Engineer: One lysine stands out at this site because it sits on a strand, amid helices and loops. The target is a DYW domain-containing protein from land plants (Embryophyta), and the binder is a 75-residue minibinder.

Target: MKHISELDPLNDYAEVGKWEQVTKIRKLMKNRGVKKTPGCSSITIDRTVHEFVAGDESHPECDEIFERWEKLLVKMKEEGYVPNTSVVLLDVEDKEKEKFLFRHSEKLALVYGLMNTKPGMPIRIMKNLRVCEDCHAAFKILSAIEKKEIVVRDRSRFHCFKNGDCTCKDYW

Starting binder: QFKKKFDNFSKEETNILYLIFKELLKSQGIKVSKKVLDELFVNLMKFLDEASVEFVDKRLDKFIELLLKEARRRQ

Here is the predicted structure of the unmutated complex.
């Protein structure tokens, strides 16, 4: 039974038979659904553990976190940051404000740490997956801009970000 | 065929996804260098690897549209 309650004027008919490859990707993702672990990062502040999951908006300060990130992003771009993950999606994010565009958990944890960690104290983050390349680049720049030592233990290793550099030397 | 590793995908699954992505570009008449192909594929995989299956399912078509737009620009 076809379900056609509303057609998108941007090629609904062109998409129906045309993107067999996207259907294959969806099938693969659904077959992995029970086993796939979304990215999760945690940070400890004043002996309290705060956890962030990719795409999660349940944190009580979620709106402030996103607002703070937007301000940081302006500074980062002035310092040469080019968003790598879904660069095109970041442009769409400004236009449409879709939830998935910013949702890597280590970015959420870092922004929360910048909001809440005392001057002079390092930010320490644990992540269950490897830090993505875009987040790694962002953390290097933010360590310089915010004059903050940032330590991330991901699935593979420690990354220590300080003064715009990382101890992993981009090998992770 | 593709050598970069992703936490939620085996090497075999990554190679299957890489072939599917190449077929997608070919079906759209898009011809790009191997470097550009690999960069676009890494962006796709970062999206698939980090987000929940439900989030991917909701956003995949739009994400693919944007990747194809970028691929055409990089041709």
């Amino acid at each position: 039974m076809k379900h056609i309650s509303e057609l998108d004027p941007l090629n609904d008919y062109a998409e129906v038979g045309k993107w067999e490859q996207v259907t294959k990707i969806r099938k693969l993702m659904k077959n992995r659904g029970v086993k796939k672990t979304p990215g999760c990062s945690s940070i400890t502040i004043d002996r309290t553990v705060h956890e962030f999951v990719a795409g999660d908006e349940s944190h009580p300060e979620c709106d402030e976190i996103f607002e703070r990130w937007e301000k940081l992003l302006v500074k980062m771009k002035e310092e040469g940051y080019v968003p790598n993950t879904s660069v095109v999606l970041l442009d769409v994010e400004d236009k449409e404000k879709e939830k998935f565009l910013f949702r890597h958990s280590e970015k959420l944890a870092l922004v929360y740490g910048l909001m809440n960690t005392k001057p002079g104290m390092p930010i320490r983050i644990m992540k269950n997956l490897r830090v993505c390349e875009d987040c790694h680049a962002a953390f290097k720049i933010l360590s310089a801009i915010e004059k903050k030592e940032i330590v991330v233990r991901d699935r593979s290793r420690f990354h220590c970000f300080k003064n715009g550099d990382c101890t992993c030397k981009d090998y992770w | 065929q593709f050598k970069k590793k992703f936490d939620n995908f085996s090497k075999e699954e990554t190679n299957i996804l890489y072939l599917i992505f190449k077929e997608l570009l070919k079906s759209q008449g898009i011809k790009v260098s191997k470097k550009v192909l690999d960069e676009l594929f890494v962006n796709l995989m970062k999206f698939l690897d980090e987000a929940s299956v439900e989030f991917v399912d909701k956003r995949l078509d739009k994400f693919i549209e944007l990747l194809l737009k970028e691929a055409r620009r990089r041709q």

Analyst: That lysine is target K127, which forms a salt bridge with binder E50. All the structures and binding effects here come from prediction, not measurement. Each mutant is compared with the working design, the best one so far.

Engineer: Does D49K with F55D improve affinity?

Analyst: No, predicted affinity is steady. In helix 2, binder position 49 loses its backbone hydrogen bond to target K36, and in helix 3, position 55 stops packing against target F100. The binder shifts its pose, which may compensate. Neither substitution is kept.

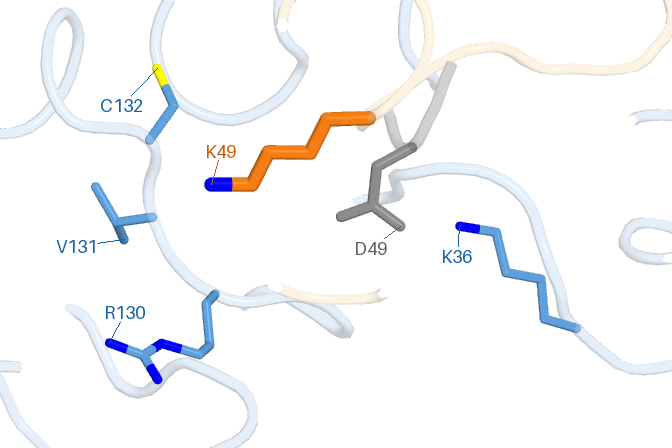
D49K near target K36 and R130, with the old side chain gray, the new one orange and target residues blue. Here and below, any dashes link polar atoms that lie close in one sampled model; the discussion ignores those that don't recur across predictions.

Engineer: Is binding enhanced by L48M with F55Y?

Analyst: No, it is essentially unaltered in the model. Methionine covers target I25 and M29 as leucine does, so either seems to suit that hydrophobic patch. Tyrosine leaves target F100 for G55 and R103, hydrogen bonding to the arginine. The starting design stays.

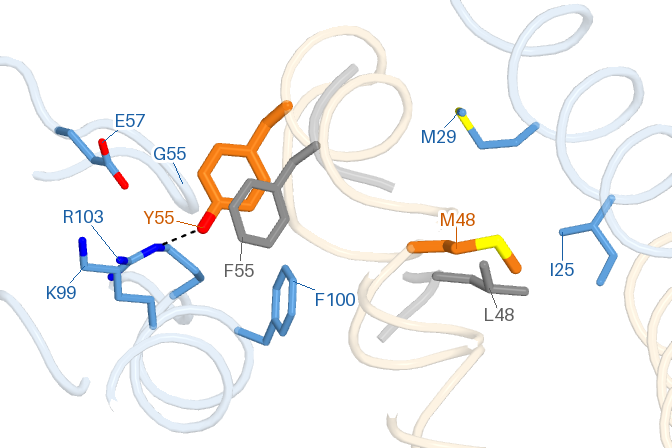
L48M and F55Y with target I25, M29, F100 and R103.

Engineer: Do D7E and D61H make a weaker binder?

Analyst: Not weaker, just equivalent by prediction, and neither is retained. The longer acid at binder loop position 7 moves its salt bridge from target R130 to R155, while histidine in helix 3 gives up the bridge to target R26. New packing elsewhere may offset that loss.

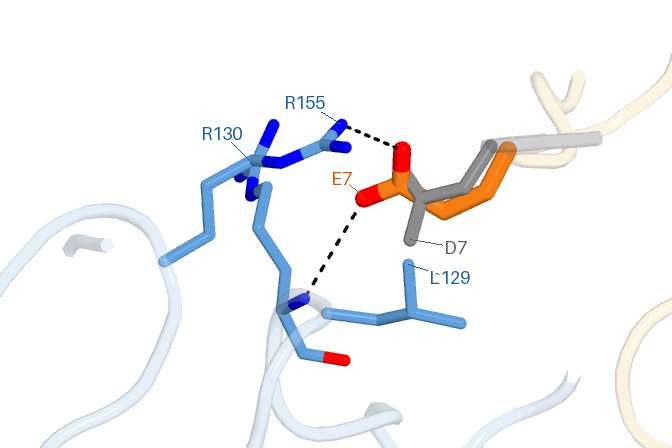
D7E with target L129, R130 and R155.

Engineer: Would L24K, S27F and D49L make the binder better?

Analyst: Probably not; modelled binding looks unchanged. In helix 1, the lysine trades packing against target W19 for a salt bridge to E20, and the phenylalanine only grazes target Q21. The new leucine keeps the backbone bond to target K36 and reaches L129. None carries forward.

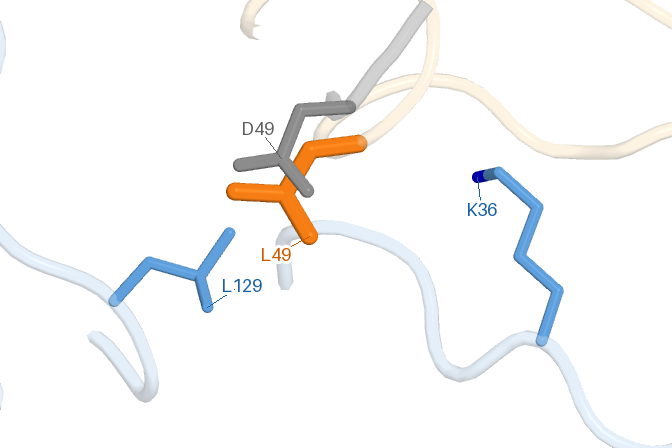
D49L with target K36 and L129.

Engineer: Does F55E with R59M improve affinity?

Analyst: No, predicted affinity drops sharply. Both original helix 3 residues rest against target F100, but the mutant cannot be placed reliably, so no new contacts explain the drop. An acid at binder position 55 is tolerated in the earlier F55D mutant, so charge alone is a doubtful explanation.

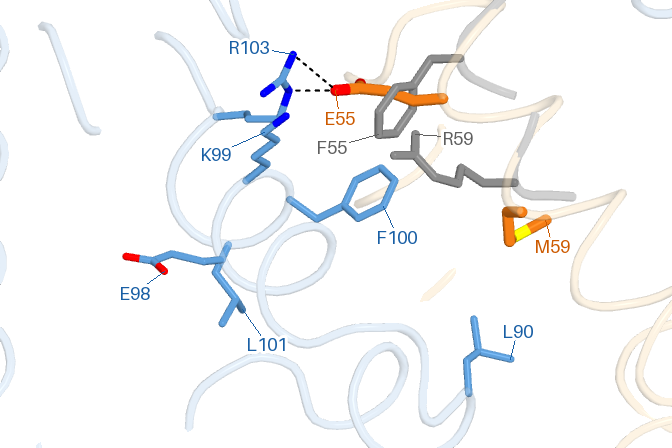
F55E and R59M with target E98, F100 and R103.

Engineer: Is binding enhanced by R59N?

Analyst: Yes, predicted binding is enhanced, and R59N enters the working design. Asparagine still lies against target F100, while binder helix 1 gains contacts with target G17, K18 and Q21. Removing a positive charge near target K99 may help, though the contacts show no clear cause.

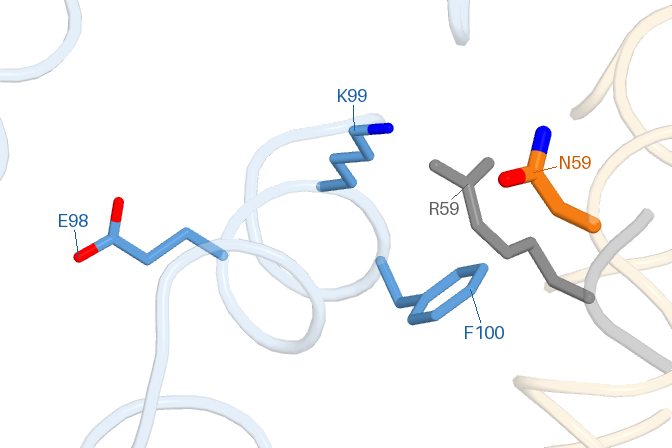
R59N with target E98, K99 and F100.

Engineer: Does L24R make a weaker binder?

Analyst: Yes, a far weaker one in the prediction. Leucine packs against target K18 and Q21; arginine keeps Q21 and bridges to target E20, while binder S27 and Q28 lose their hold on target G17 and A14. Disturbing this stretch of helix 1 may outweigh the bridge, although L24K is tolerated in its earlier combination.

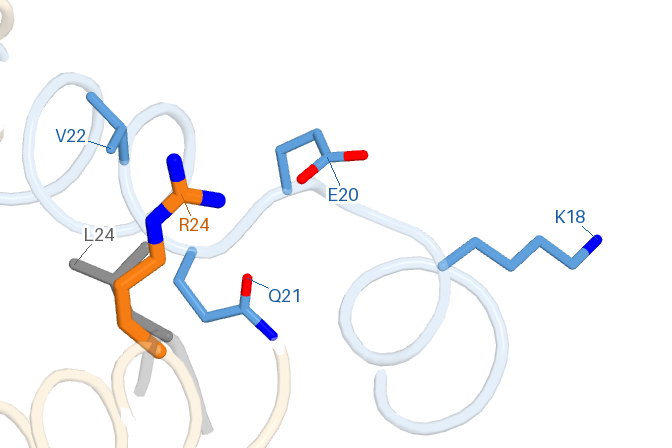
L24R with target K18, E20 and Q21.

Engineer: Would L44R, K46L and S52T make the binder better?

Analyst: Probably not; the prediction looks far worse, with no trustworthy pose. Beforehand, binder L44 and K46 in helix 2 only brush the target, and loop residue S52 meets target P38. A charge at position 44 might upset the binder's own packing, but no substitution is isolated.

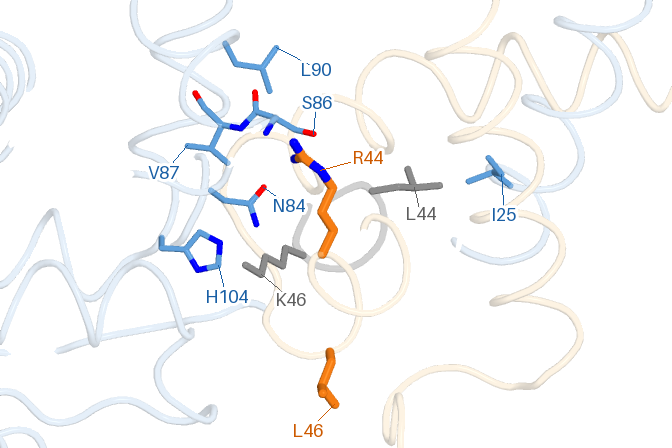
L44R and K46L laid onto the earlier design's pose, with target I25, N84 and H104.

Engineer: Do L44K, K46L and F55L improve affinity?

Analyst: No, computed affinity falls steeply, and the placement is again uncertain. This mutant removes the binder ring that touches target G55, F100 and R103. It shares K46L and a positive charge at 44 with the previous one, making both suspects.

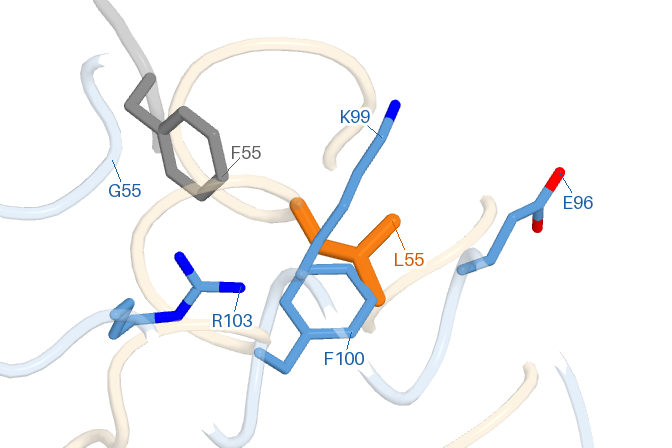
F55L laid onto the earlier design's pose, with target G55, F100 and R103.

Engineer: Is binding enhanced by A51F, N59Y and F63L?

Analyst: Yes, greatly enhanced in the model, and all three join the working design. Binder loop position 51 keeps its backbone bond to target K36, and its new ring reaches target A54, G55 and F102. In helix 3, position 59 moves from target F100 to F102, and 63 loses contact. Filling space that alanine leaves empty plausibly helps, but the gain belongs to the trio.

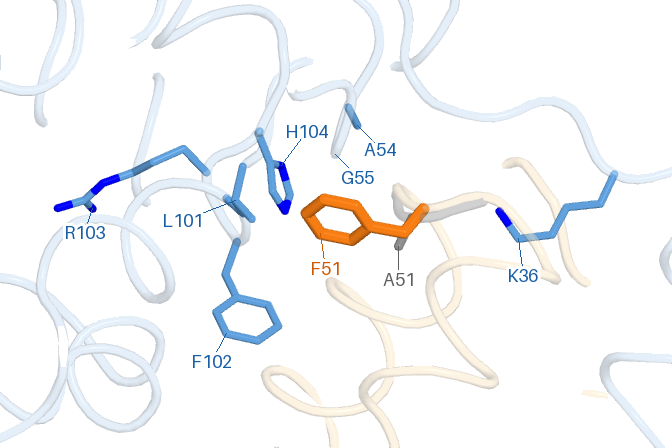
A51F with target K36, A54, G55 and F102.

Engineer: Do K4Y, F51V and F55D make a weaker binder?

Analyst: Yes, it is predicted to be weaker. Tyrosine at binder loop position 4 replaces a salt bridge to target E133 with packing. Valine keeps only the backbone bond to target K36, and aspartate scarcely reaches target G55 and L101. Losing both rings probably leaves those target loops poorly covered.

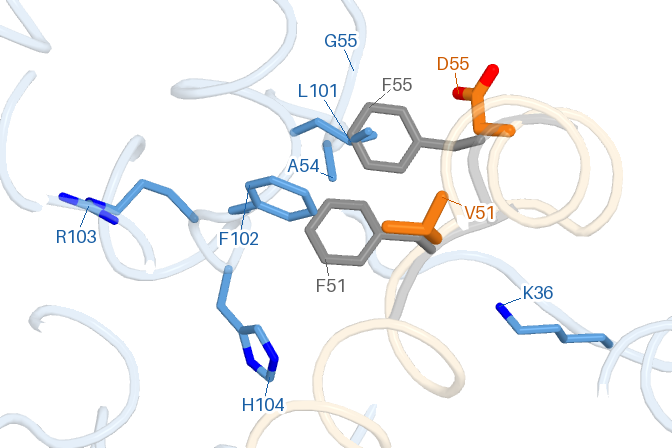
F51V and F55D with target A54, G55, L101 and F102.

Engineer: Would L24N with S27Y make the binder better?

Analyst: Probably not; expected binding looks worse. Asparagine holds target Q21 but loses K18, while tyrosine keeps target G17 and adds Y13. As with L24R, giving up leucine's nonpolar packing may be the cost, though the tyrosine could contribute.

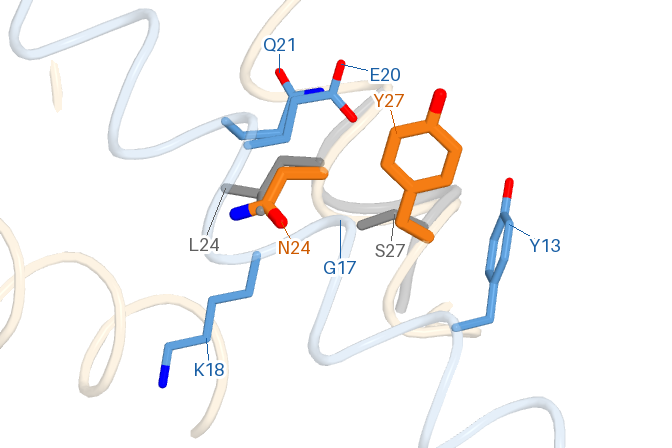
S27Y and L24N with target Y13, G17, K18 and Q21.

Engineer: Do L48Y, E50W and E70M improve affinity?

Analyst: No, predicted affinity drops a long way. Binder E50, at the end of helix 2, pairs with target K127 and hydrogen bonds to G39 and S105; tryptophan abandons all of these for target V87. The tyrosine loses target I25, and the methionine hardly meets target L89. The lost polar network is a likely cause, though not an isolated one.

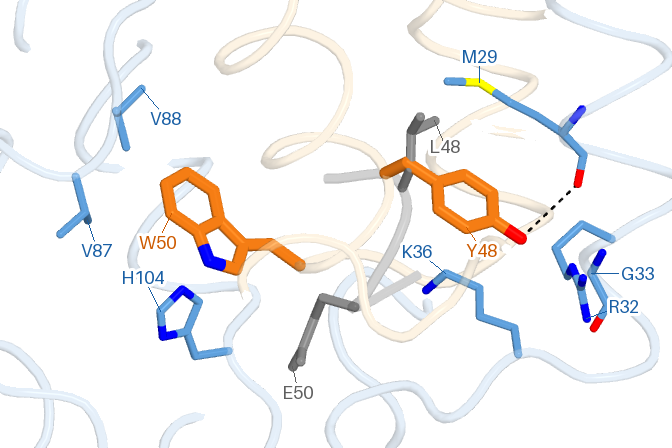
E50W and L48Y with target M29, K36, V87 and H104.

Engineer: Is binding enhanced by F51V with V53Y?

Analyst: No, it is much diminished in the prediction. Valine again loses target A54, G55 and F102. Tyrosine, at the start of helix 3, keeps target M29 but exchanges K36 for K30. Both mutants carrying F51V fall behind, which suggests that the ring matters without proving it.

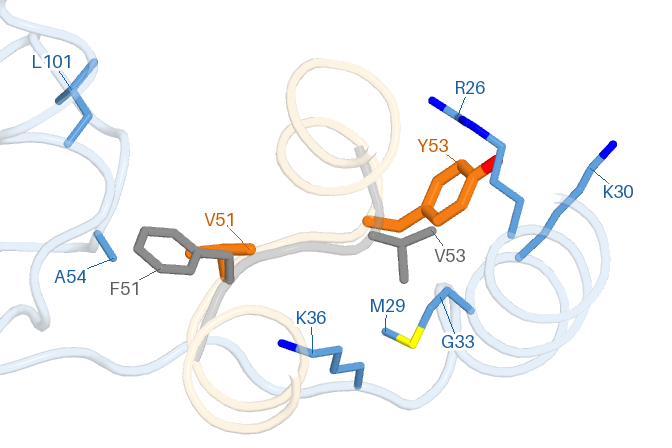
F51V and V53Y with target M29, K30, K36 and A54.

Engineer: Does E13Y make a weaker binder?

Analyst: Yes, weaker as modelled. This helix 1 glutamate forms a salt bridge with target R32. Tyrosine instead touches target L28, G33 and V34 and hydrogen bonds to N31. The charge pair appears to be worth more than the broader contact.

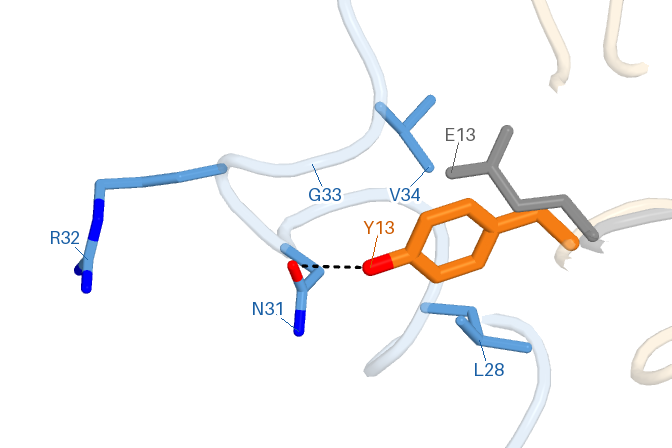
E13Y with target L28, N31 and R32.

Engineer: Would K46E with Y59N make the binder better?

Analyst: Probably, yes; predicted binding improves, and both enter the working design. Where lysine only skims the surface, glutamate packs against target C132 and hydrogen bonds to the backbone of target E133, perhaps outweighing the nearby like charge. The restored asparagine lets go of target F102, so tyrosine seems dispensable there.

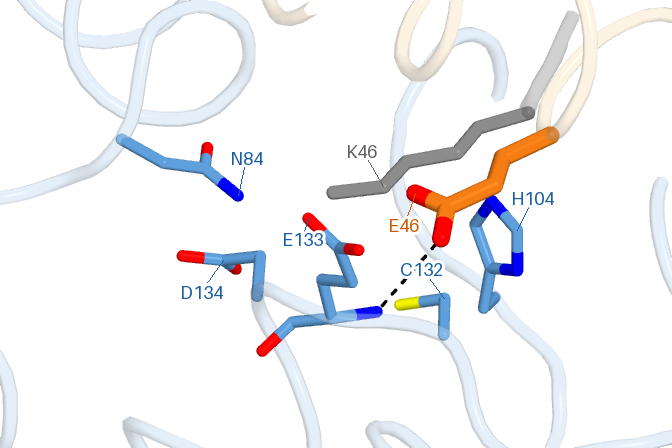
K46E with target H104, C132 and E133.

Engineer: Do D7E, E50Y and N59A improve affinity?

Analyst: No, computed affinity drops heavily. Tyrosine preserves the hydrogen bonds to target G39 and S105 but loses the salt bridge to K127. Binder position 7 again switches its bridge from target R130 to R155, and 59 stays out of contact. Since D7E is tolerated earlier, the missing charge at 50 is the leading suspect.

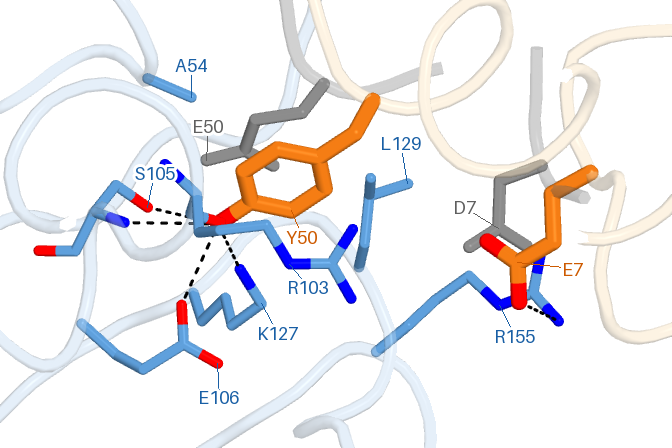
E50Y and D7E with target S105, K127 and R155.

Engineer: Is binding enhanced by L17V with E50K?

Analyst: No, predicted binding is greatly diminished. Lysine puts a positive charge beside target K127 and loses the bonds to S105, while the shorter valine in helix 1 no longer reaches target I25. Repulsion and thinner packing may both contribute.

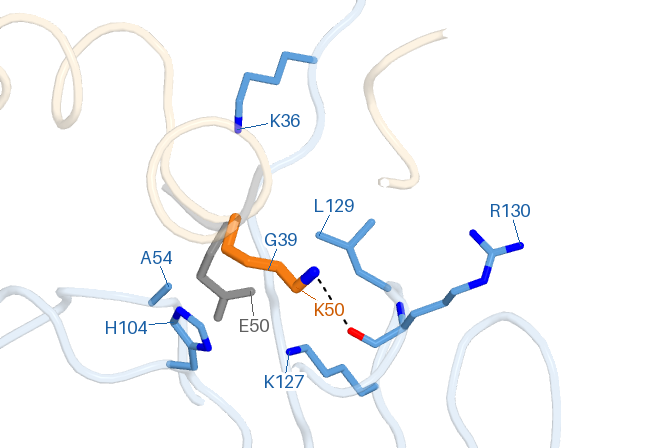
E50K with target G39, K127 and R130.

Engineer: Which design is best overall?

Analyst: The one carrying K46E, A51F, R59N and F63L. It is predicted to bind far better than the start, with a confidently modelled interface.

Final binder: QFKKKFDNFSKEETNILYLIFKELLKSQGIKVSKKVLDELFVNLMEFLDEFSVEFVDKNLDKLIELLLKEARRRQ

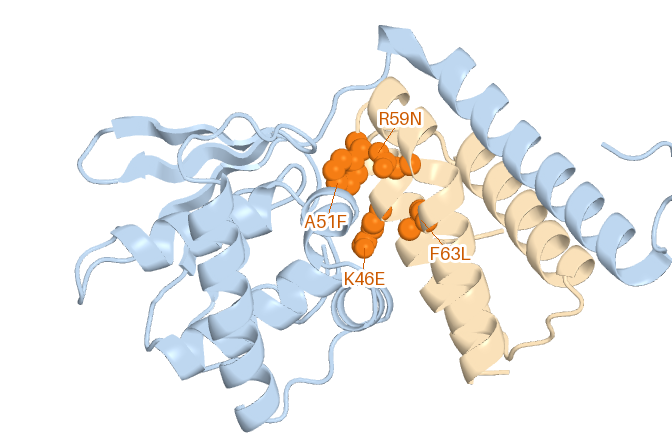
The final complex, with the target pale blue, the binder pale orange and side chains that differ from the start as orange spheres.

Engineer: What does this target want from a binder?

Analyst: The predictions favor glutamate at binder position 50, facing target K127 and S105; every mutant replacing it fares far worse, though each has other substitutions. They also favor glutamate at 13 for target R32, and probably at 46 for the backbone of target E133.

For packing, they favor phenylalanine at binder position 51 against target A54 and G55, leucine at 24 against target K18 and Q21, and leucine or methionine at 48 against target I25 and M29. Binder position 49 is tolerant, and asparagine serves at 59 without needing a contact.

They argue against an aromatic or positive residue at binder position 50, arginine at 24 and tyrosine at 13. Less certainly, they disfavor shrinking 51 to valine or combining a positive charge at 44 with leucine at 46.